Mutating a minibinder against flagellar protein FliT

Target, FliT from Paenibacillus: MTDTEKLRHLVNKYSLLSNHTIANISELDEEQLLNYSEQRESIVNEIGSYTLLLTDDMKAEIKQLLIGEGVIVERMLEIKNEAAEWLEKRGNIRSQQNAYQHSYSADSVFIDYRK

Starting minibinder: DDDDDDIFERYYSWIYDFNNKFSFKQARTIFTLAKFLDDEEDLKEIYKRLKSMGLIDKKEFKKLFKEYGLDDDDDD

The two are predicted to dock like this:
């Protein structure tokens, strides 16, 4: 397999992975999104070995893949924000109790302001 | 059901891992992919998009920007 054929295969593999991920985006959990990220990183690193062989058509495909990455990142941030909101509701109850206990510790209160 | 502790730990782990492990890897990989396009305007647009999404903080963006030779500030 020539280097150009290897590069085409990698771009196609990325497209298949990306299309599958986007098609199922609302159903993927955190572990599956992590697995996507690792597979994509591996593919992108391999493409990096052949960048001088990228054609205009392949670059157009990569631009579409970048748009898809935005969709996937937005989903990751949605899950993070939903988790943070859920934790904030639970944490407000626990944090009020902890803040009451920790309010007599100036170091803890001072450190919280720095973070 | 009574899975609040499991949900708490799962959500807490996701936020921690995302902020400390995955957000920078995601931004780095996206920048690497965008660099393949060899177009400074595309790279600047991707940078602005990643910054507006809050995927990584300003320090991480500056580190990533230096790695790929992009100018964020004074001189270009």
């Amino acid at each position: 397999m020539t280097d150009t054929e290897k590069l085409r295969h990698l771009v196609n593999k990325y497209s298949l992975l990306s299309n599958h991920t986007i098609a199922n985006i609302s159903e993927l959990d955190e572990e599956q999104l992590l697995n996507y990220s690792e597979q994509r990183e591996s593919i992108v690193n391999e493409i990096g070995s052949y960048t001088l062989l990228l054609t205009d058509d392949m670059k157009a495909e990569i631009k579409q893949l970048l748009i898809g990455e935005g969709v996937i990142v937005e989903r990751m941030l949605e899950i993070k924000n939903e988790a943070a909101e859920w934790l904030e509701k639970r944490g407000n109850i626990r944090s009020q109790q902890n803040a009451y206990q920790h309010s007599y510790s100036a170091d803890s209160v001072f450190i919280d302001y720095r973070k | 059901d009574d899975d609040d502790d499991d949900i708490f730990e799962r959500y807490y782990s996701w936020i921690y891992d995302f902020n400390n492990k995955f957000s920078f890897k995601q931004a780095r990989t996206i920048f690497t992919l965008a660099k393949f396009l060899d177009d400074e305007e595309d790279l600047k647009e991707i940078y602005k998009r990643l910054k507006s999404m809050g995927l990584i903080d300003k320090k991480e963006f500056k580190k990533l920007f230096k790695e790929y030779g992009l100018d964020d500030d004074d001189d270009d």

All structures and binding effects here come from computed models of the complex, and none was measured.

Candidate 1, Tyr11→Ser/Thr29→Ile, was predicted to be binding-neutral. In the binder's first helix, Ser11 kept target Ala83 and Leu87 but lost Trp86, while Ile29 stayed on target Arg40 and traded Val44 for Ser37 and Glu41. The ring at position 11 seemed dispensable. The starting design remained the reference, meaning the best design so far and the basis for the next candidate.

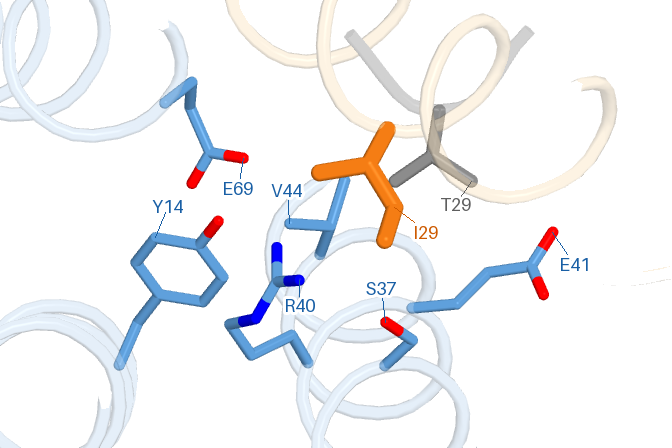
Thr29→Ile near target Ser37, Arg40, Glu41 and Val44, with the old side chain gray, the new one orange and target residues blue. Each close-up shows one of several predicted models, with close polar atoms joined by dashes; the discussion ignores those that don't recur across predictions.

Within the binder, Leu37→Trp/Arg49→Ser greatly decreased predicted affinity. Leu37 had nestled among target Lys59, Ile62, Lys63 and Leu66, and Arg49, in the second helix, had paired with target Glu74. No reliable pose emerged, so it is only an inference that tryptophan was too bulky for the leucine's site.

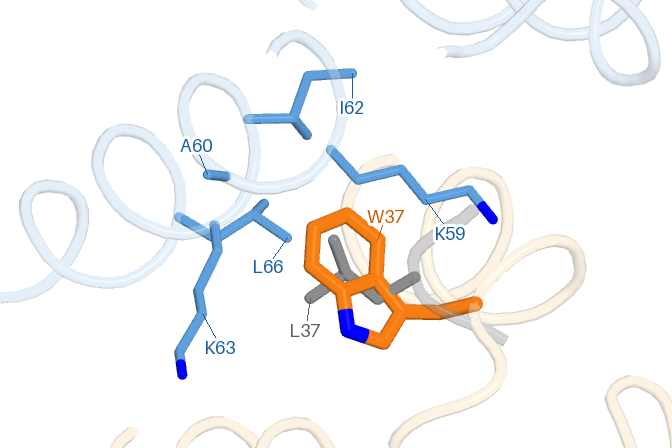
Leu37→Trp with target Lys59, Ile62, Lys63 and Leu66.

The Phe36→Ala/Met53→Lys candidate's modelled affinity probably sank below the reference. Phe36 had covered target Val44, Ile47, Gly48, Thr51 and Leu54, whereas alanine reached only Thr51. In the second helix, Lys53 swapped packing against target Val73, Glu74 and Leu77 for a salt bridge to Glu74. Both mutations gave up nonpolar contact, which the new charge pair apparently could not repay.

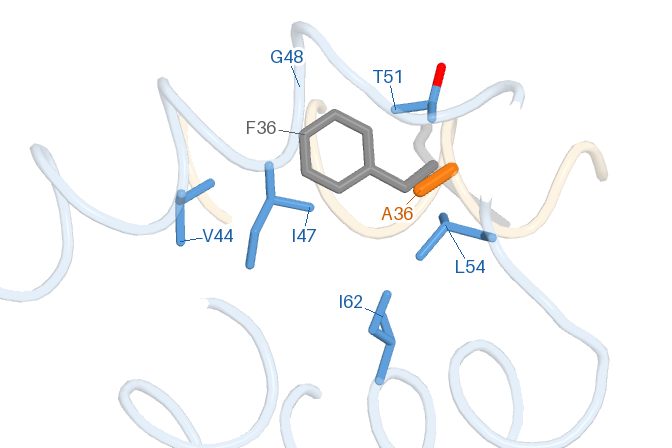
Phe36→Ala with target Val44, Ile47, Gly48, Thr51 and Leu54.

According to the prediction, Asp4→Phe/Ile15→Asp bound the target worse than the reference. Near the binder's N-terminus, Phe4 replaced a salt bridge to target Arg90 with packing on Trp86 and Arg90. Ile15 had rested on target Ala83 and Ala84, but aspartate merely grazed that area. A short carboxylate plausibly suited this nonpolar patch poorly, though neither mutation was tested alone.

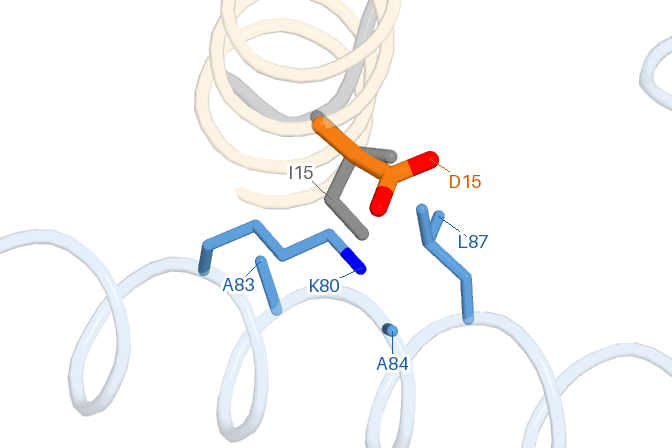
Ile15→Asp with target Lys80, Ala83, Ala84 and Leu87.

Phe36→Val/Arg49→Lys was a predicted loss for binding. Valine held target Thr51 and Leu54 but let go of Val44, Ile47 and Gly48, and Lys49 scarcely reached target Glu74. Valine is hydrophobic too, so the missing property at position 36 may have been the ring's reach.

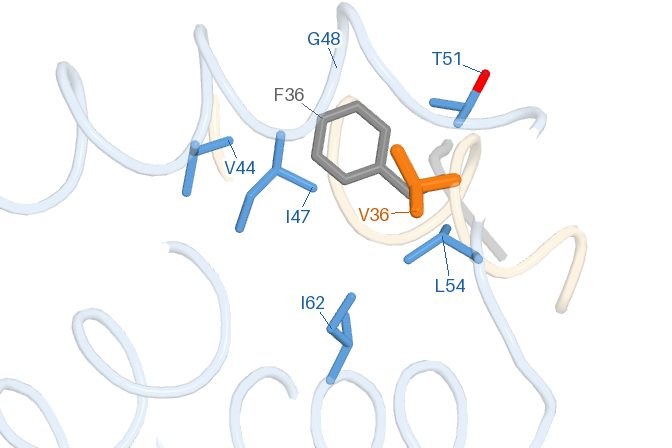
Phe36→Val with target Val44, Ile47, Gly48, Thr51 and Leu54.

The Phe8→Met/Lys25→Glu change did not appreciably alter computed affinity. Met8 preserved packing on target Trp86 and Leu87 and added Arg90. Glu25 turned a salt bridge with target Glu41 into a close pair of like charges. Either that bridge was worth little, as is common for exposed ones, or new packing offset its loss.

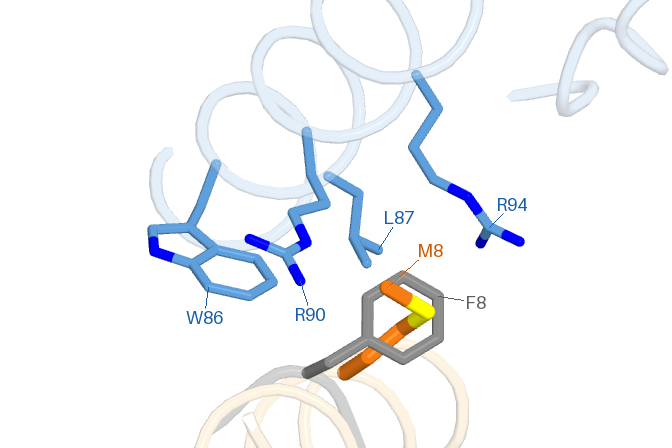
Phe8→Met with target Trp86, Leu87, Arg90 and Arg94.

The expected affinity of Tyr11→Thr/Phe36→Tyr probably fell below the reference. Thr11 retained the tyrosine's partners. Tyr36 kept most of the ring's packing, lost target Leu54 and hydrogen-bonded to the target backbone at Val44 and Gly48. These contacts do not readily explain the drop, although stripping water from a hydroxyl can cost more than its new bonds return.

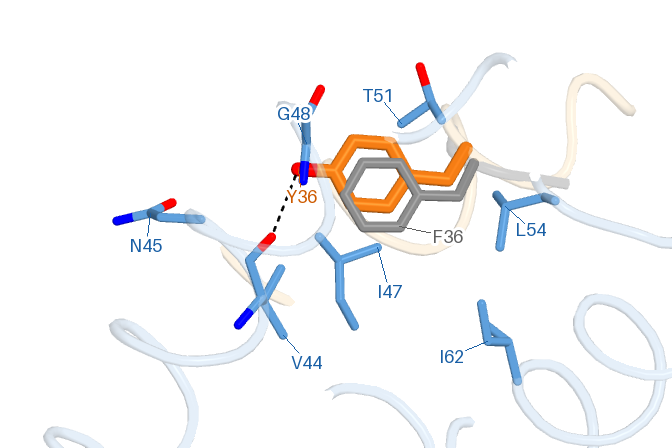
Phe36→Tyr with target Val44, Ile47, Gly48 and Thr51.

In the prediction, Tyr11→Ala/Asp42→Leu bound about as well as the reference. Ala11 had no lasting contact with the target, and Leu42, in the second helix, gave up a salt bridge to target Lys63 and only brushed Leu66. Neither original interaction appeared essential.

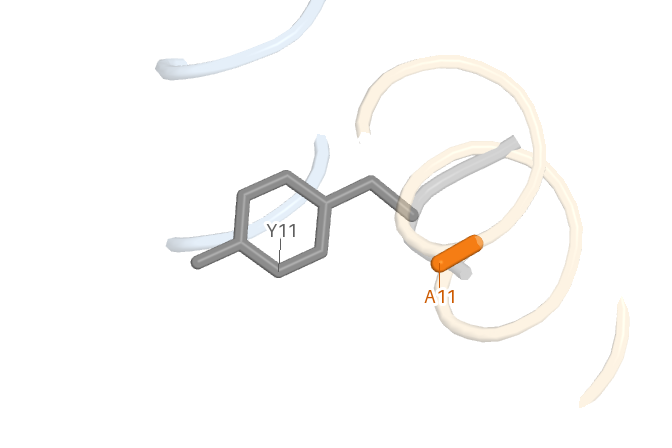
Tyr11→Ala, with the old binder laid onto the new pose and no target residue close enough to draw.

Tyr11→Phe/Asp42→Glu was modelled as binding-neutral. Phe11 lay against target Ala83, Trp86 and Leu87 just as tyrosine had, while Glu42 kept its charge but not the bridge to target Lys63. Serine, alanine and phenylalanine had now all been tolerated at binder position 11.

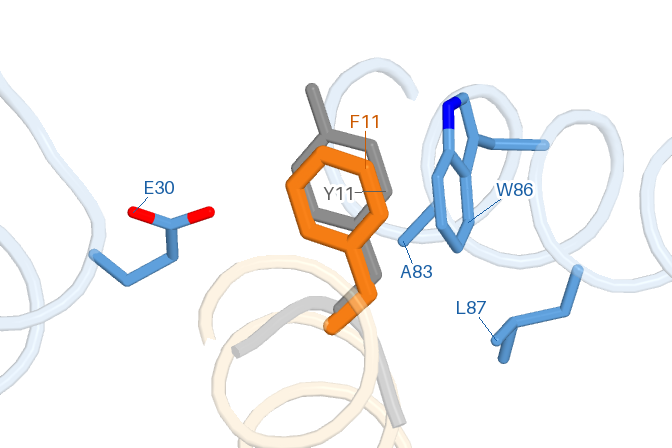
Tyr11→Phe with target Glu30, Ala83, Trp86 and Leu87.

Within the binder, Tyr12→Phe/Ile15→Arg increased predicted affinity. Tyr12 had touched only target Leu87, while Phe12 also reached Ala83 and Trp86. Position 15 moved from target Ala83 and Ala84 to Ile79, where arginine's long carbon stem could offer packing that aspartate could not. The whole pose shifted, bringing binder Tyr16 onto target Lys80 and Ala84, and putting binder Asp5 against target Arg90 in place of Asp4. The gain may have come from this reseating as much as from either side chain. This candidate became the reference.

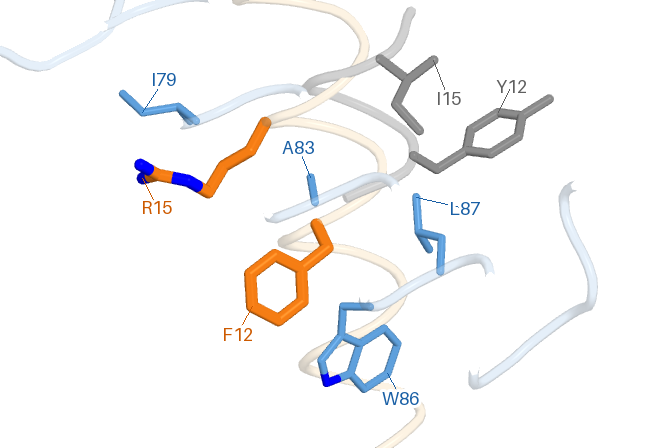
Tyr12→Phe/Ile15→Arg with target Ile79, Ala83, Trp86 and Leu87, the old binder laid onto the new pose.

The computed affinity of Phe36→Gln/Arg49→Gln probably sank far below the new reference. The complex could not be placed with confidence. Arg49 no longer had a stable partner in the reference, so suspicion falls mainly on putting a polar amide where Phe36 had covered target Val44, Ile47, Gly48, Thr51 and Ile62.

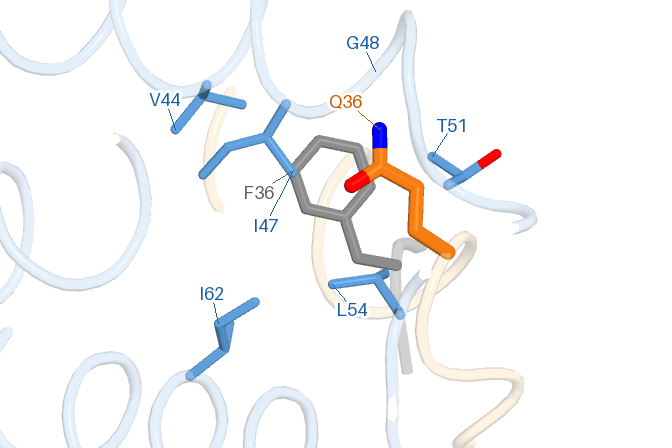
Phe36→Gln with target Val44, Ile47, Gly48, Thr51 and Ile62.

According to the prediction, Trp14→Asp/Phe36→Val bound far worse than the reference. Trp14 had both packed against and hydrogen-bonded to target Glu30. Asp14 held no contact and may have been repelled by that glutamate. Val36 again missed target Val44 and Gly48, so two distant parts of the interface were likely weakened together.

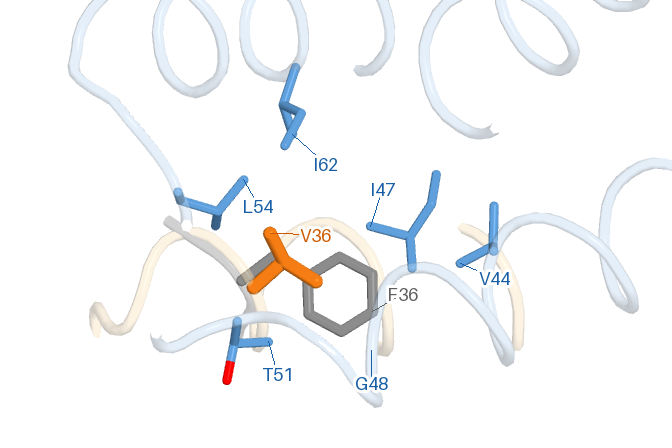
Phe36→Val with target Val44, Ile47, Thr51 and Leu54.

Phe12→Gln/Asn19→Met was a predicted gain for binding. Gln12 stayed on target Ala83, Trp86 and Leu87, suggesting that no ring was needed there. Met19 kept target Met76, Ile79 and Lys80 and added Glu30, and its flexible nonpolar chain plausibly matched that surface better than asparagine. Binder Arg15 also gained a salt bridge to target Glu82. Both mutations were carried forward.

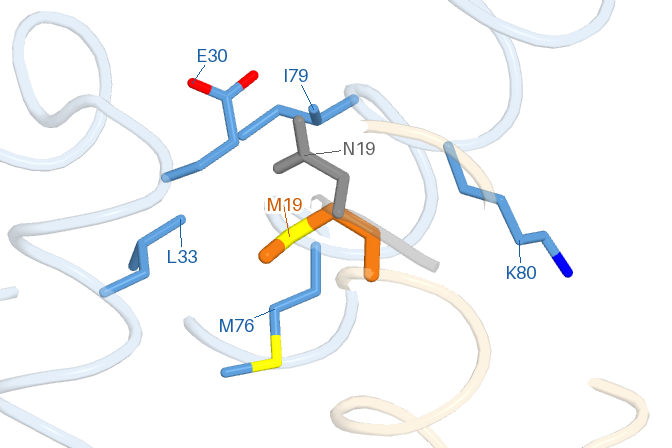
Asn19→Met with target Glu30, Met76, Ile79 and Lys80.

The Ile30→Met/Phe36→Ala change left modelled affinity about the same. Ala36 lost the ring's packing and only skimmed target Thr51 and Leu54. Ile30 had touched only target Glu69, but Met30 spread onto Leu66 and Gly70 as well. Since every earlier candidate lacking Phe36 had fared worse, methionine may have masked a loss here. The pair was not kept.

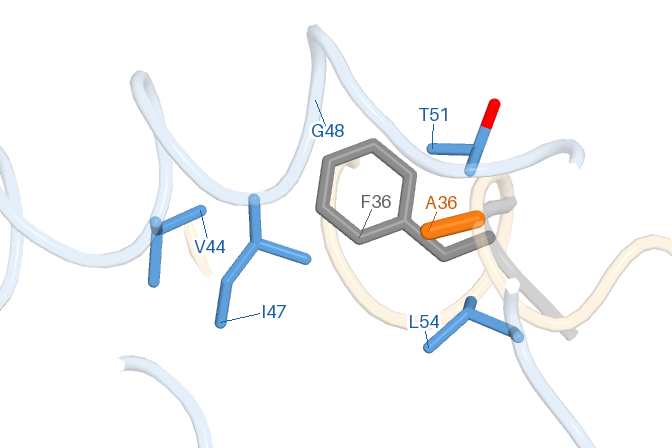
Phe36→Ala with target Val44, Ile47, Gly48, Thr51 and Leu54.

The predicted affinity of Phe22→Leu/Ile30→Met probably rose above the reference. Midway along the first helix, Phe22 had contacted only target Leu34, whereas the smaller leucine settled among target Leu33, Leu34 and Met76. Met30 again added target Leu66 to Glu69, this time with binder Phe36 intact. Better nonpolar fit at either or both sites is the likely reason, and this candidate became the reference.

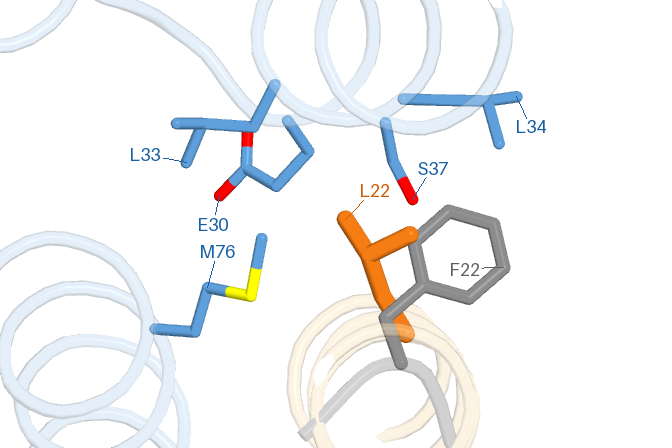
Phe22→Leu with target Leu33, Leu34 and Met76.

In the prediction, Met53→Lys/Leu55→Ala bound worse than the reference. Lys53 lost target Val73 and lay against Glu74 and Leu77. In the loop after the second helix, Ala55 still touched target Leu77, but presumably buried less of it than leucine had.

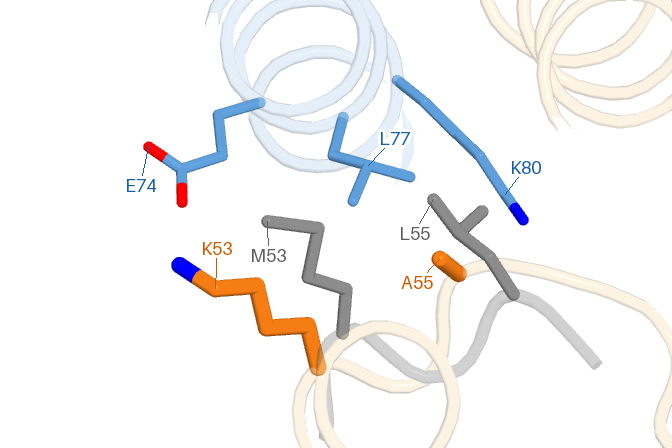
Met53→Lys/Leu55→Ala with target Glu74, Leu77 and Lys80, the old binder laid onto the new pose.

Lys25→Ile/Leu55→Ala was a computed loss for binding. Ile25 gave up the salt bridge to target Glu41 for glancing contacts, and binder Gln26 lost its hold on target Val73 and the Glu69 backbone. Ala55 remained on target Leu77. Because glutamate had earlier been tolerated at position 25, the shortened loop residue is a reasonable suspect, though it was never isolated.

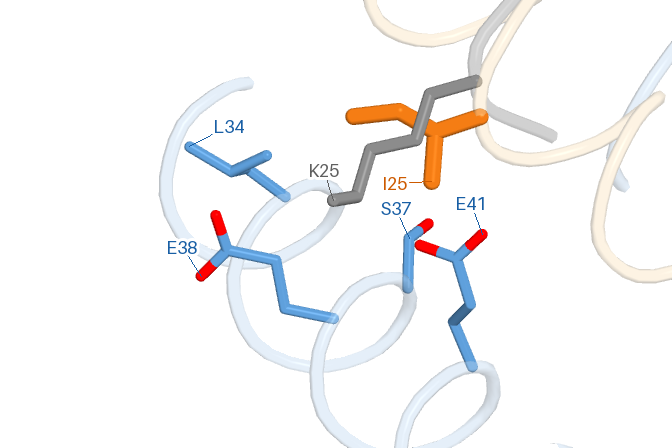
Lys25→Ile with target Leu34, Ser37, Glu38 and Glu41.

Within the binder, Asp5→Leu/Met53→Lys did not noticeably alter expected affinity. Leu5 still leaned on target Arg90, without the salt bridge, while Lys53 bridged to target Glu74 and packed against Leu77. This tolerance hinted that the partner mutations mattered more in the earlier Lys53 losses. The reference was unchanged.

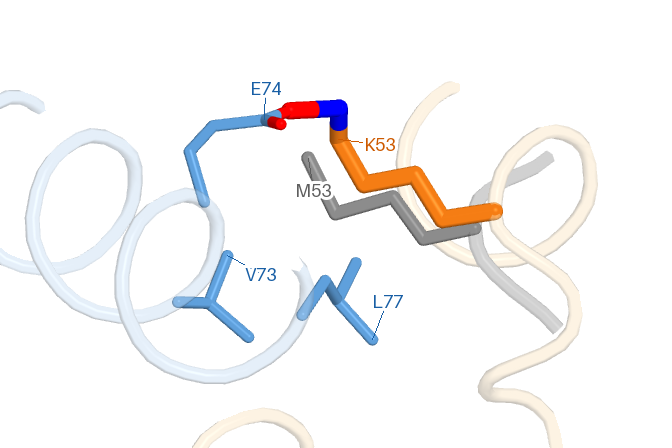
Met53→Lys with target Val73, Glu74 and Leu77.

The modelled affinity of Gln12→Met/Leu33→Lys probably dropped far below the reference. There was no trustworthy pose to inspect. Position 12, facing target Ala83, Trp86 and Leu87, had accepted varied side chains, while binder Leu33 had sat against target Tyr14, Ile62 and Leu66. A charge forced into that hydrophobic cluster is the likelier cause.

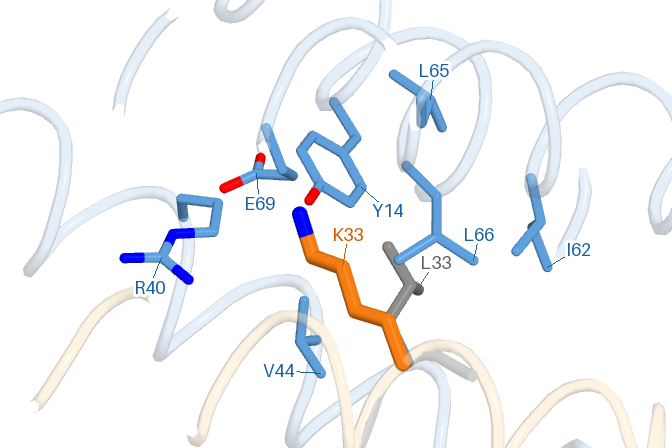
Leu33→Lys with target Tyr14, Ile62 and Leu66, the candidate laid onto the earlier design's pose.

The best design overall carried Tyr12→Gln/Ile15→Arg/Asn19→Met/Phe22→Leu/Ile30→Met and was predicted to bind far better than the start, with a confidently modelled interface.

Its sequence: DDDDDDIFERYQSWRYDFMNKLSFKQARTMFTLAKFLDDEEDLKEIYKRLKSMGLIDKKEFKKLFKEYGLDDDDDD

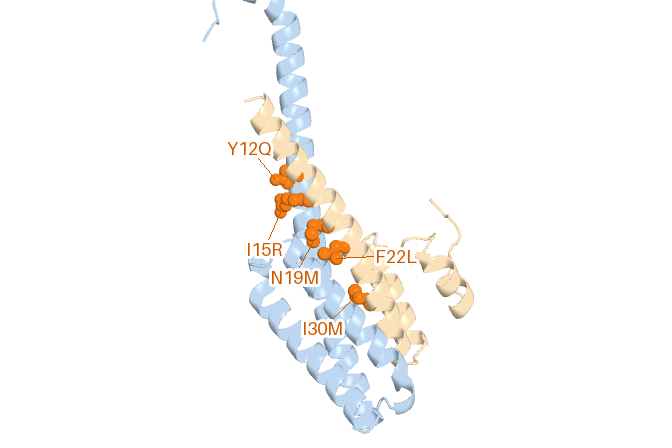
The whole final complex, with the target pale blue, the binder pale orange and side chains that differ from the start as orange spheres.

For FliT, the predictions favor a long binder helix with a well-fitted nonpolar face. Leu33 and Leu37 on that helix cover the target around Ile62, and Phe36 lies across target Val44, Ile47, Gly48 and Thr51. They also favor aliphatic or methionine side chains in the middle, with binder Met19 and Leu22 around target Met76 and binder Met30 reaching target Leu66. Binder Trp14 and Arg15 suit the acidic target Glu30, with Arg15 also pairing with Glu82. Binder Gln26 supplies hydrogen bonds to target Arg40 and Glu69, and a full-sized Leu55 appears preferable against target Leu77.

Binder positions 11 and 12 look permissive, and the salt bridges from positions 5, 25, 42 and 49 look expendable. With the caveat that mutations came in pairs, the predictions favor avoiding aspartate at binder positions 14 and 15, a charge at 33, a smaller or more polar residue at 36, a bulky ring at 37 and alanine at 55.